The target is an esterase from Lactobacillaceae.

Target sequence: MSIKEFKIPLNNNTAVTVTAYLRPKLFEGQLFPGLIICAGGSFKHLSQRENTVAALAYYARGYNVFSLHYSLIGDFTPLYPQPIYELAATLGFLRKNAVKINQNPQALAVLGFSAGGHIVSALAGTWATVRLAEETQLANKMIRPNAQLLAYPVTDLTGGWPKELAEINKISETPELINTQKLVNKTTPPTFIWNSQTDEAVPLSNTLNYVQALVKNKISFEVHTFSSGIHGTVLANELTARPQKGAADIDHHTASWFELSLQWLSQVLPADDDKKQQVDN

Starting minibinder sequence: MDFDDLSEEEFKKKIKAYLWTPTVEEARELLKELEKEEGNSGKNRIKRFLRKILEKYERMEDED

Backbone model:
């Protein structure tokens, strides 16, 4: 495992940092699938349980993993659209450097937890837009996520979290970027989404209304709404359990989401050998 | 909406807000429809803007 930090320049003369967990190739021409993580943390911090522990769990399963240190409340006023541009620039940078890092440029997924789910779903609905092309100066194919995963996501900033208008306005004052279900269109990537119906921090409607938008737009998706669990369980096992939460952060049924996500990714993302087999067939 | 009467700064502000939802493909179709209509429609700035953006975008696609 090689751990590197990339400082990625943006078109607006800013930059974003990514922590990369890179796999060594075992033979010439070996390429790996990649996963970019947008952690939760209420747009005020980046959860290490999501940004590091969940990242290493995916790395152990054959992924290059990229933990995005996106801008937070206070870095910009309002915060949006800056983190969306940072995710787009990260996708572009990873594709431009794919050979150097043994990255399959056609197998880049994005995973958002909680507040990071809002950033991921915003890009998923806007990557093909004129606005993103103009603001990033990147072709749409360079910033297209090949798949999105949303873990107990915020999708609608007016949907119950945050509770106060003043907090919503710190995140976004752009009406089009408030509710990401309204951004779902025919270009939205295949989507894996899960939550717990018992989540008291982020209302269930964030997931269900987003899924309704996926259905309306005929997007391929998988959804799991579990009957138990609190907000922010991550892997829902001892590796991510908060000491102060005790058994509430451990839920063996909800923990199945991680293996389900890997099985889903294997069906959605191209394998390294698929290109060679397609050429031979 | 009559974009031809706006200052350049006002036009740029308003068009940026509009661009969050149309895809590049939808913008191509819009320009194609607008170019079928000649004369004083009040859409000349939008046509010029879309041509400029889409030409720039085509170059980006070719380079990447």
């Amino acid at each position: 495992m090689s751990i590197k930090e990339f400082k990625i320049p943006l078109n607006n003369n800013t930059a974003v940092t990514v922590t990369a967990y890179l796999r060594p190739k075992l033979f010439e021409g070996q390429l790996f699938p990649g996963l970019i993580i947008c952690a939760g943390g209420s747009f005020k911090h980046l959860s290490q349980r999501e940004n590091t522990v969940a990242a290493l769990a995916y790395y152990a399963r054959g992924y290059n993993v990229f933990s995005l240190h996106y801008s937070l409340i206070g870095d910009f006023t309002p915060l949006y659209p800056q983190p969306i541009y940072e995710l787009a620039a990260t996708l572009g940078f990873l594709r431009k450097n794919a050979v150097k890092i043994n990255q399959n440029p056609q197998a880049l997924a994005v995973l958002g937890f909680s507040a990071g789910g809002h950033i991921v779903s915003a890009l998923a609905g806007t990557w093909a837009t004129v606005r993103l092309a103009e603001e990033t100066q990147l072709a749409n194919k360079m910033i297209r996520p090949n798949a999105q995963l949303l873990a107990y996501p915020v999708t609608d900033l007016t949907g119950g979290w945050p509770k106060e208008l003043a907090e919503i306005n710190k995140i976004s004052e752009t009406p089009e970027l408030i509710n990401t279900q309204k951004l779902v269109n025919k270009t939205t990537p295949p989507t894996f989404i899960w939550n717990s119906q018992t989540d008291e921090a982020v209302p269930l409607s964030n997931t269900l209304n987003y899924v309704q938008a996926l259905v309306k737009n005929k997007i391929s998706f998988e959804v799991h709404t579990f009957s138990s669990g609190i907000h922010g369980t991550v892997l829902a096992n001892e590796l991510t359990a908060r000491p102060q939460k005790g058994a509430a952060d451990i839920d063996h049924h909800t923990a199945s989401w991680f293996e389900l996500s890997l099985q889903w990714l294997s069906q959605v993302l191209p394998a390294d050998d698929d290109k060679k087999q397609q050429v031979d067939n | 909406m009559d974009f031809d009467d706006l200052s350049e700064e006002e036009f740029k502000k308003k068009i940026k807000a509009y661009l969050w939802t149309p895809t590049v493909e939808e913008a191509r179709e819009l320009l194609k429809e607008l170019e079928k209509e000649e004369g004083n429609s009040g859409k000349n700035r939008i046509k010029r803007f879309l041509r400029k953006i889409l030409e720039k975008y085509e170059r980006m696609e070719d380079e990447d």

All structures and changes in binding described here are predictions, and none has been measured.

The first design carries M60I, in binder helix 3, and is predicted to bind better than the start. Like methionine, isoleucine rests against target loop residues Q137 and L138. Binder D64 gains contact with target A139, including a hydrogen bond to its backbone, while binder Y57 loses one to target N140. The less flexible side chain may settle more readily against this loop. This design becomes the reference, the baseline for further mutations.

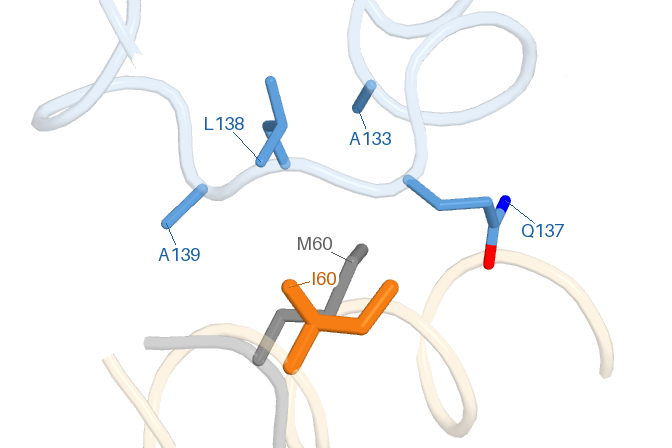
M60I beside target Q137, L138 and A139, with the old side chain in gray, the new one in orange and target residues in blue. Here and below, any dashes link polar atoms that lie close in one sampled model; only those that persist from model to model count as bonds in the text.

In the A17D+Y18K variant, predicted recognition of the target improves over the reference. Both positions lie in helix 1. Residue 17 only grazes target R131 and E176 before and after, residue 18 makes no lasting contact, and binder V24 loses its contact with target V130. The contacts do not explain the gain, and neither mutation can be credited alone. Both are carried forward.

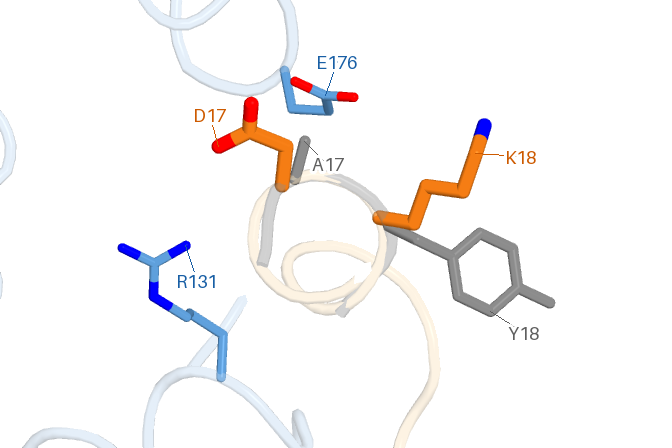
A17D+Y18K with target R131 and E176.

L19A+W20F, also in helix 1, is expected to make the binder hold the target far less tightly. L19 lies against target V130 and R131 and shares a backbone hydrogen bond with R131, all of which alanine loses. F20 keeps tryptophan's contacts with target T126, R131, L132 and L177, but not those with P81, Y85 and E176. Shrinking two neighboring hydrophobic residues probably loosens the fit, although their separate effects are unresolved. The reference is unchanged.

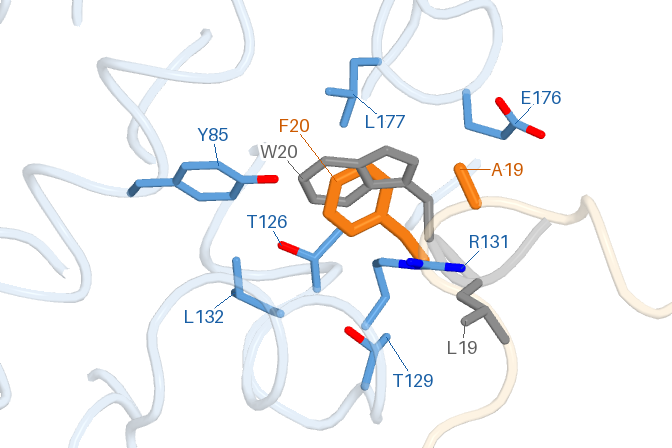
L19A+W20F with target Y85, T126, R131, L132, E176 and L177.

Predicted affinity after L19Q+I60V falls far below that of the reference. The mutations put a polar amide in place of the leucine beside target V130 and R131, and shorten the side chain that meets target Q137, L138 and A139. The variant cannot be placed reliably on the target, so its contacts cannot be read, and it is dropped.

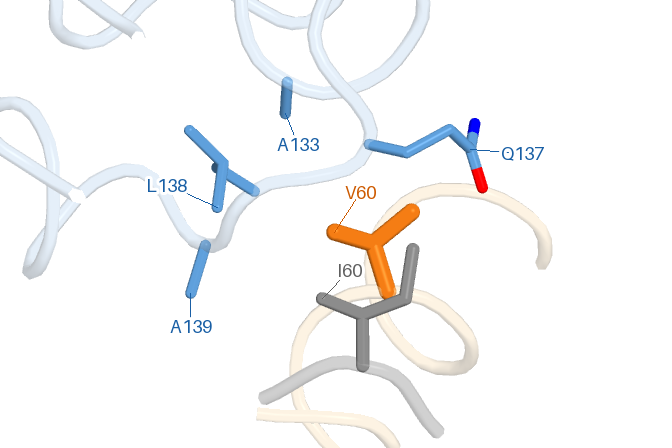
I60V beside target Q137, L138 and A139.

For D17K, the prediction is sharply reduced binding. The aspartate sits at the edge of target R131 and E176, whereas the lysine lies against target P175. Binder W20 and V24 each gain contact, so lost packing is an unlikely cause. A long, positive side chain may be unwelcome near R131, a problem neither alanine nor aspartate would pose. D17 stays.

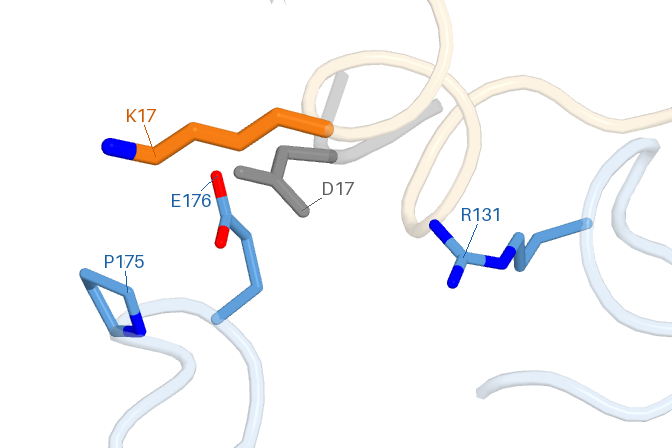
D17K with target R131, P175 and E176.

In the Y57R+D64H variant, computed recognition is about equal to that of the reference. In helix 3, Y57 touches target A133 and A139 and hydrogen-bonds to the N140 backbone. Arginine keeps the A133 contact and bonds instead to the backbones of A133 and L138. At the binder's C-terminus, histidine still touches target A139 but lacks the aspartate's hydrogen bond to it and its contact with M142. Gains and losses appear to cancel, and neither mutation is kept.

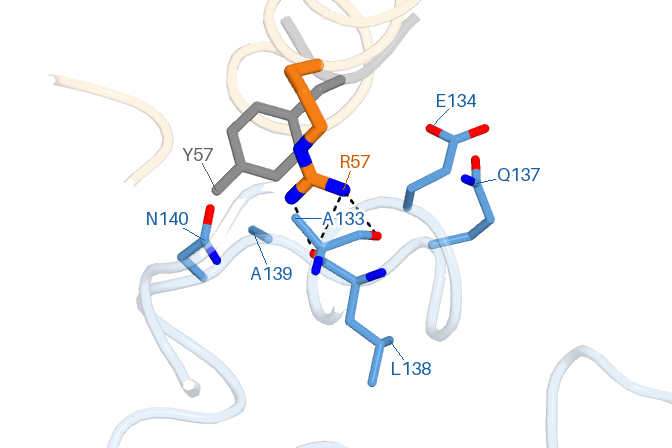
Y57R with target A133, L138, A139 and N140.

L19Q+E61W is predicted to make the binder grip much more weakly. E61, in helix 3, only brushes target A139 and K141, while L19 is well seated against V130 and R131. Again no reliable bound arrangement emerges. Both designs containing L19Q share this result, which casts suspicion on the glutamine without isolating it. The pair is discarded.

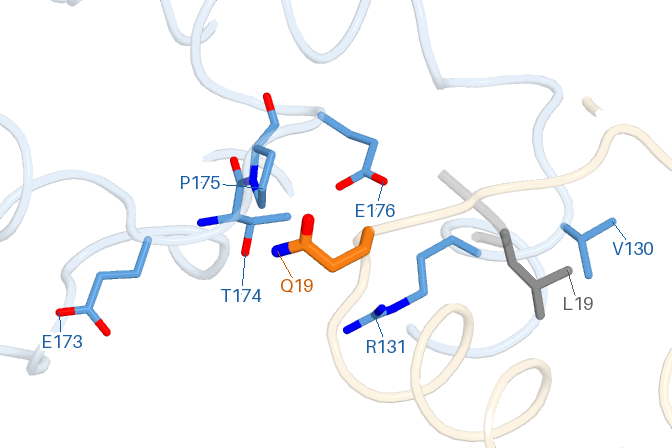
L19Q near target V130, R131 and E176, with the variant laid onto the earlier design's pose.

Modelled affinity after L19I stands far below that of the reference. This single mutation preserves size and hydrophobicity beside target V130 and R131, yet leaves the binder without a dependable position on the target. Isoleucine branches closer to the backbone and may disturb the end of helix 1. Together with the alanine and glutamine designs, this suggests that leucine's particular shape matters, and L19 is retained.

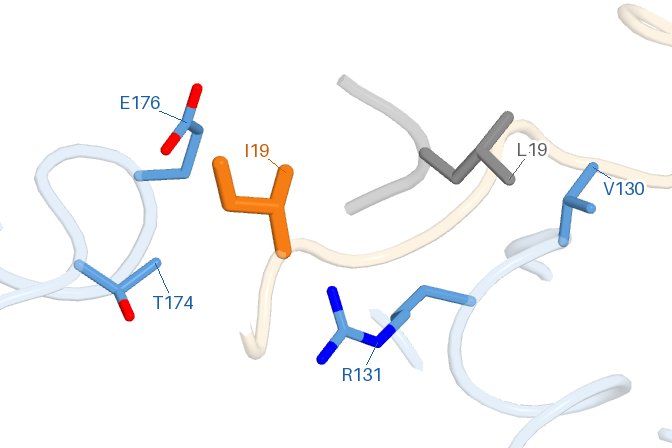
L19I near target V130 and R131, with the variant laid onto the earlier design's pose.

The next design, W20F+Y57V, is predicted to enhance binding. F20 keeps contacts with target P81, R131, L132 and L177, gives up Y85, T126 and E176, and adds T174. V57 retains only target A133, losing the tyrosine's A139 contact and its hydrogen bond to the N140 backbone. Elsewhere, binder K18 forms a salt bridge with target E176, binder T21 meets the same residue, and binder V24 regains target V130. Binder L19 loses its packing against target V130 and R131, and binder P22 its backbone bond to V130.

The smaller side chains seem to let the binder reseat itself, though neither can be credited alone. Because F20 is accommodated here, L19A is the likelier cause of the earlier loss with L19A+W20F. This design becomes the reference.

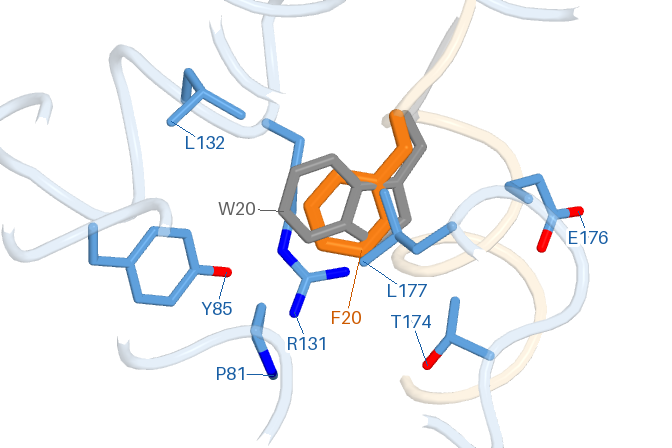
W20F with target P81, R131, L132, T174 and L177.

In the K16W+I53K variant, predicted recognition is poorer than in the reference. In helix 1, W16 keeps the backbone hydrogen bond to target R131 and touches V130, but loses lysine's packing against R131 and its salt bridge with E135. In helix 3, K53 gives up isoleucine's contact with target V130 and gains a salt bridge with E134. Either exchange could account for the decline, and neither is adopted.

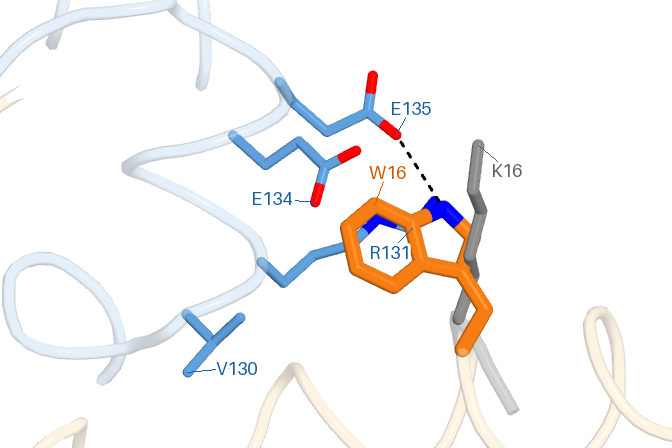
K16W with target V130, R131, E134 and E135.

E61N is expected to make the binder hold the target more tightly. Glutamate makes only glancing contact with target A139 and N140, whereas asparagine sits against A139 and hydrogen-bonds to N140, including its backbone. Binder D64 trades its hydrogen bond to target A139 for a salt bridge with K141, and binder V57 gains contact with target E134. The short, neutral amide, which both donates and accepts hydrogen bonds, appears well matched to this site. N61 joins the reference.

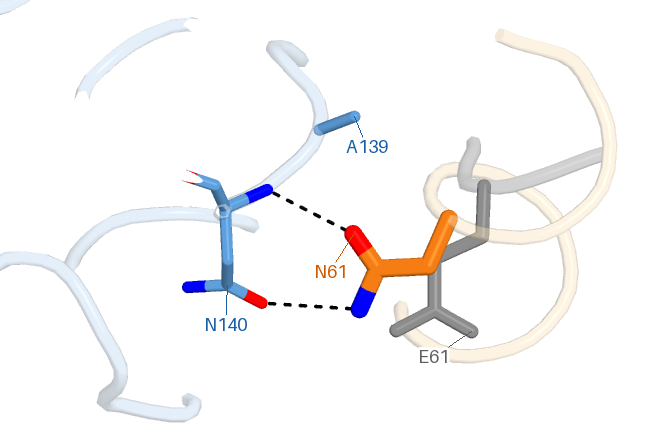
E61N beside target A139 and N140.

Computed affinity after R59K is about level with that of the reference. Neither residue at this helix 3 position engages the target consistently, and the positive charge is conserved. Binder D64 loses its salt bridge with target K141 at no evident cost, suggesting that this terminal pairing contributes little. R59 is kept.

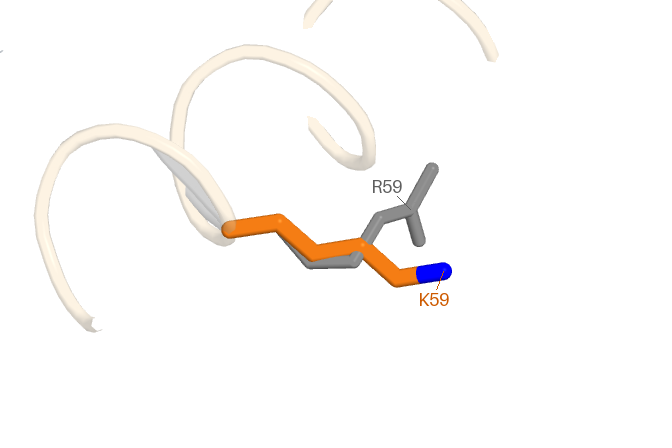
R59K, with no target residue close enough to be drawn.

For K16W+P22M, the prediction is essentially unchanged binding. W16 keeps its contacts with target R131, lies against E134 and E135, and replaces the E135 salt bridge with a hydrogen bond. In the loop after helix 1, P22 only skims target T129 and V130, while M22 makes a backbone hydrogen bond with V130. Binder L19 regains its packing against target V130 and R131, and binder D64 loses target K141. These additions may offset the lost charge pairs, but bring no net gain and are not kept.

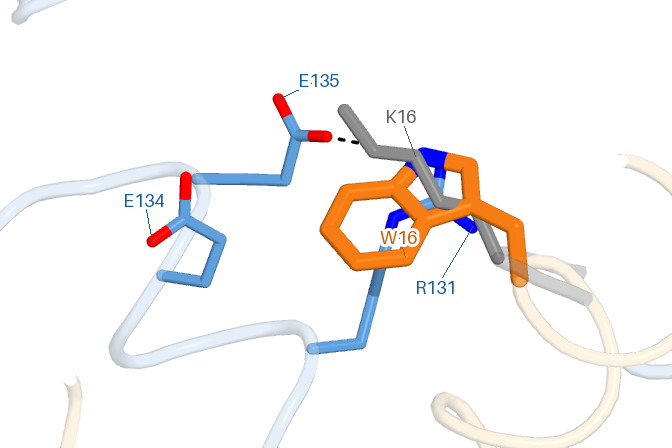
K16W with target R131, E134 and E135.

In the K16W+E26D variant, modelled recognition is poorer than in the reference. W16 makes the same contacts as in the preceding design, again without the salt bridge to target E135. Residue 26, in helix 2, stays clear of the target as either acid. The missing bridge may matter, but aspartate is also less favorable in helices, and K16W is never tested alone. The reference stands.

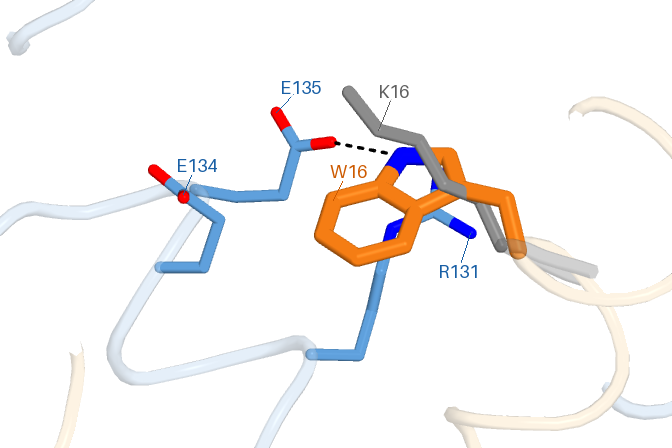
K16W with target R131, E134 and E135.

I53K alone is predicted to make the binder grip less tightly. Isoleucine in helix 3 rests against target V130 and E134, whereas lysine keeps only E134 and forms a salt bridge with it. The new charge pair apparently does not repay the lost hydrophobic contact, which may also explain part of the K16W+I53K result. I53 is retained.

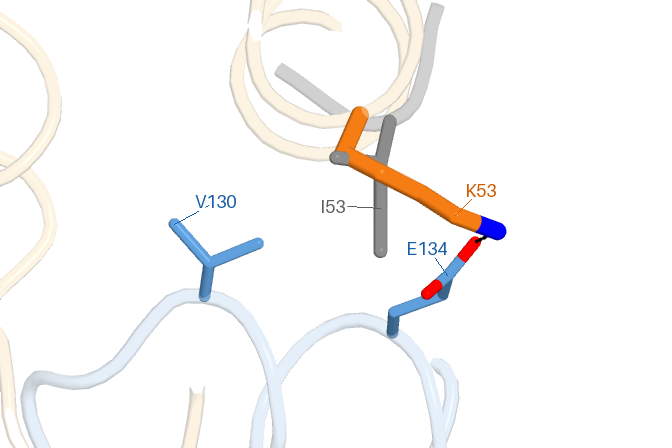
I53K with target V130 and E134.

The best design overall carries A17D+Y18K+W20F+Y57V+I60 in its first five changed positions, the last from M60I, together with E61N. It is predicted to bind far better than the start, with a confidently modelled interface.

Final sequence: MDFDDLSEEEFKKKIKDKLFTPTVEEARELLKELEKEEGNSGKNRIKRFLRKILEKVERINDED

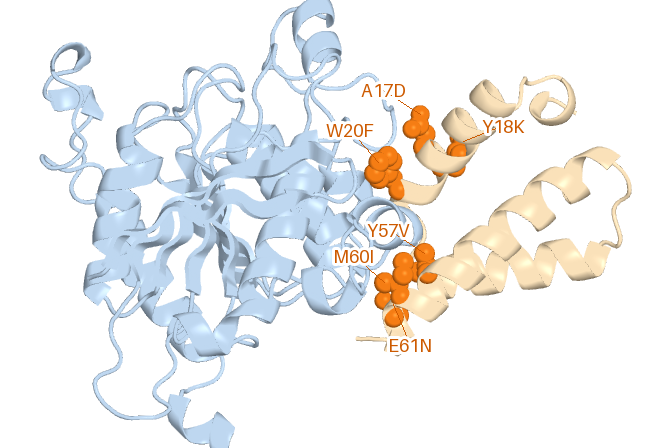
The final complex, with the target in pale blue, the binder in pale orange and side chains that differ from the start as orange spheres.

For this target, the predictions favor an aromatic residue at binder position 20, where phenylalanine meets target P81, Y85, R131, L132, T174 and L177. Around it they favor charge pairing: binder K16 with target E135, binder D17 with target R131, and binder K18 with target E176. The backbone of binder V24 adds a hydrogen bond to target A128. Along helix 3, they favor compact hydrophobic side chains, with I53 on target V130, V57 on A133 and I60 on Q137 to A139, followed by a short amide at 61 to bond with target N140.

The predictions argue against lysine at binder positions 17 and 53, and show no benefit from tryptophan at 16 in any pairing tried. They also favor keeping L19, even though it is not among the final design's main contacts, since every design that replaces it is predicted to bind far more weakly.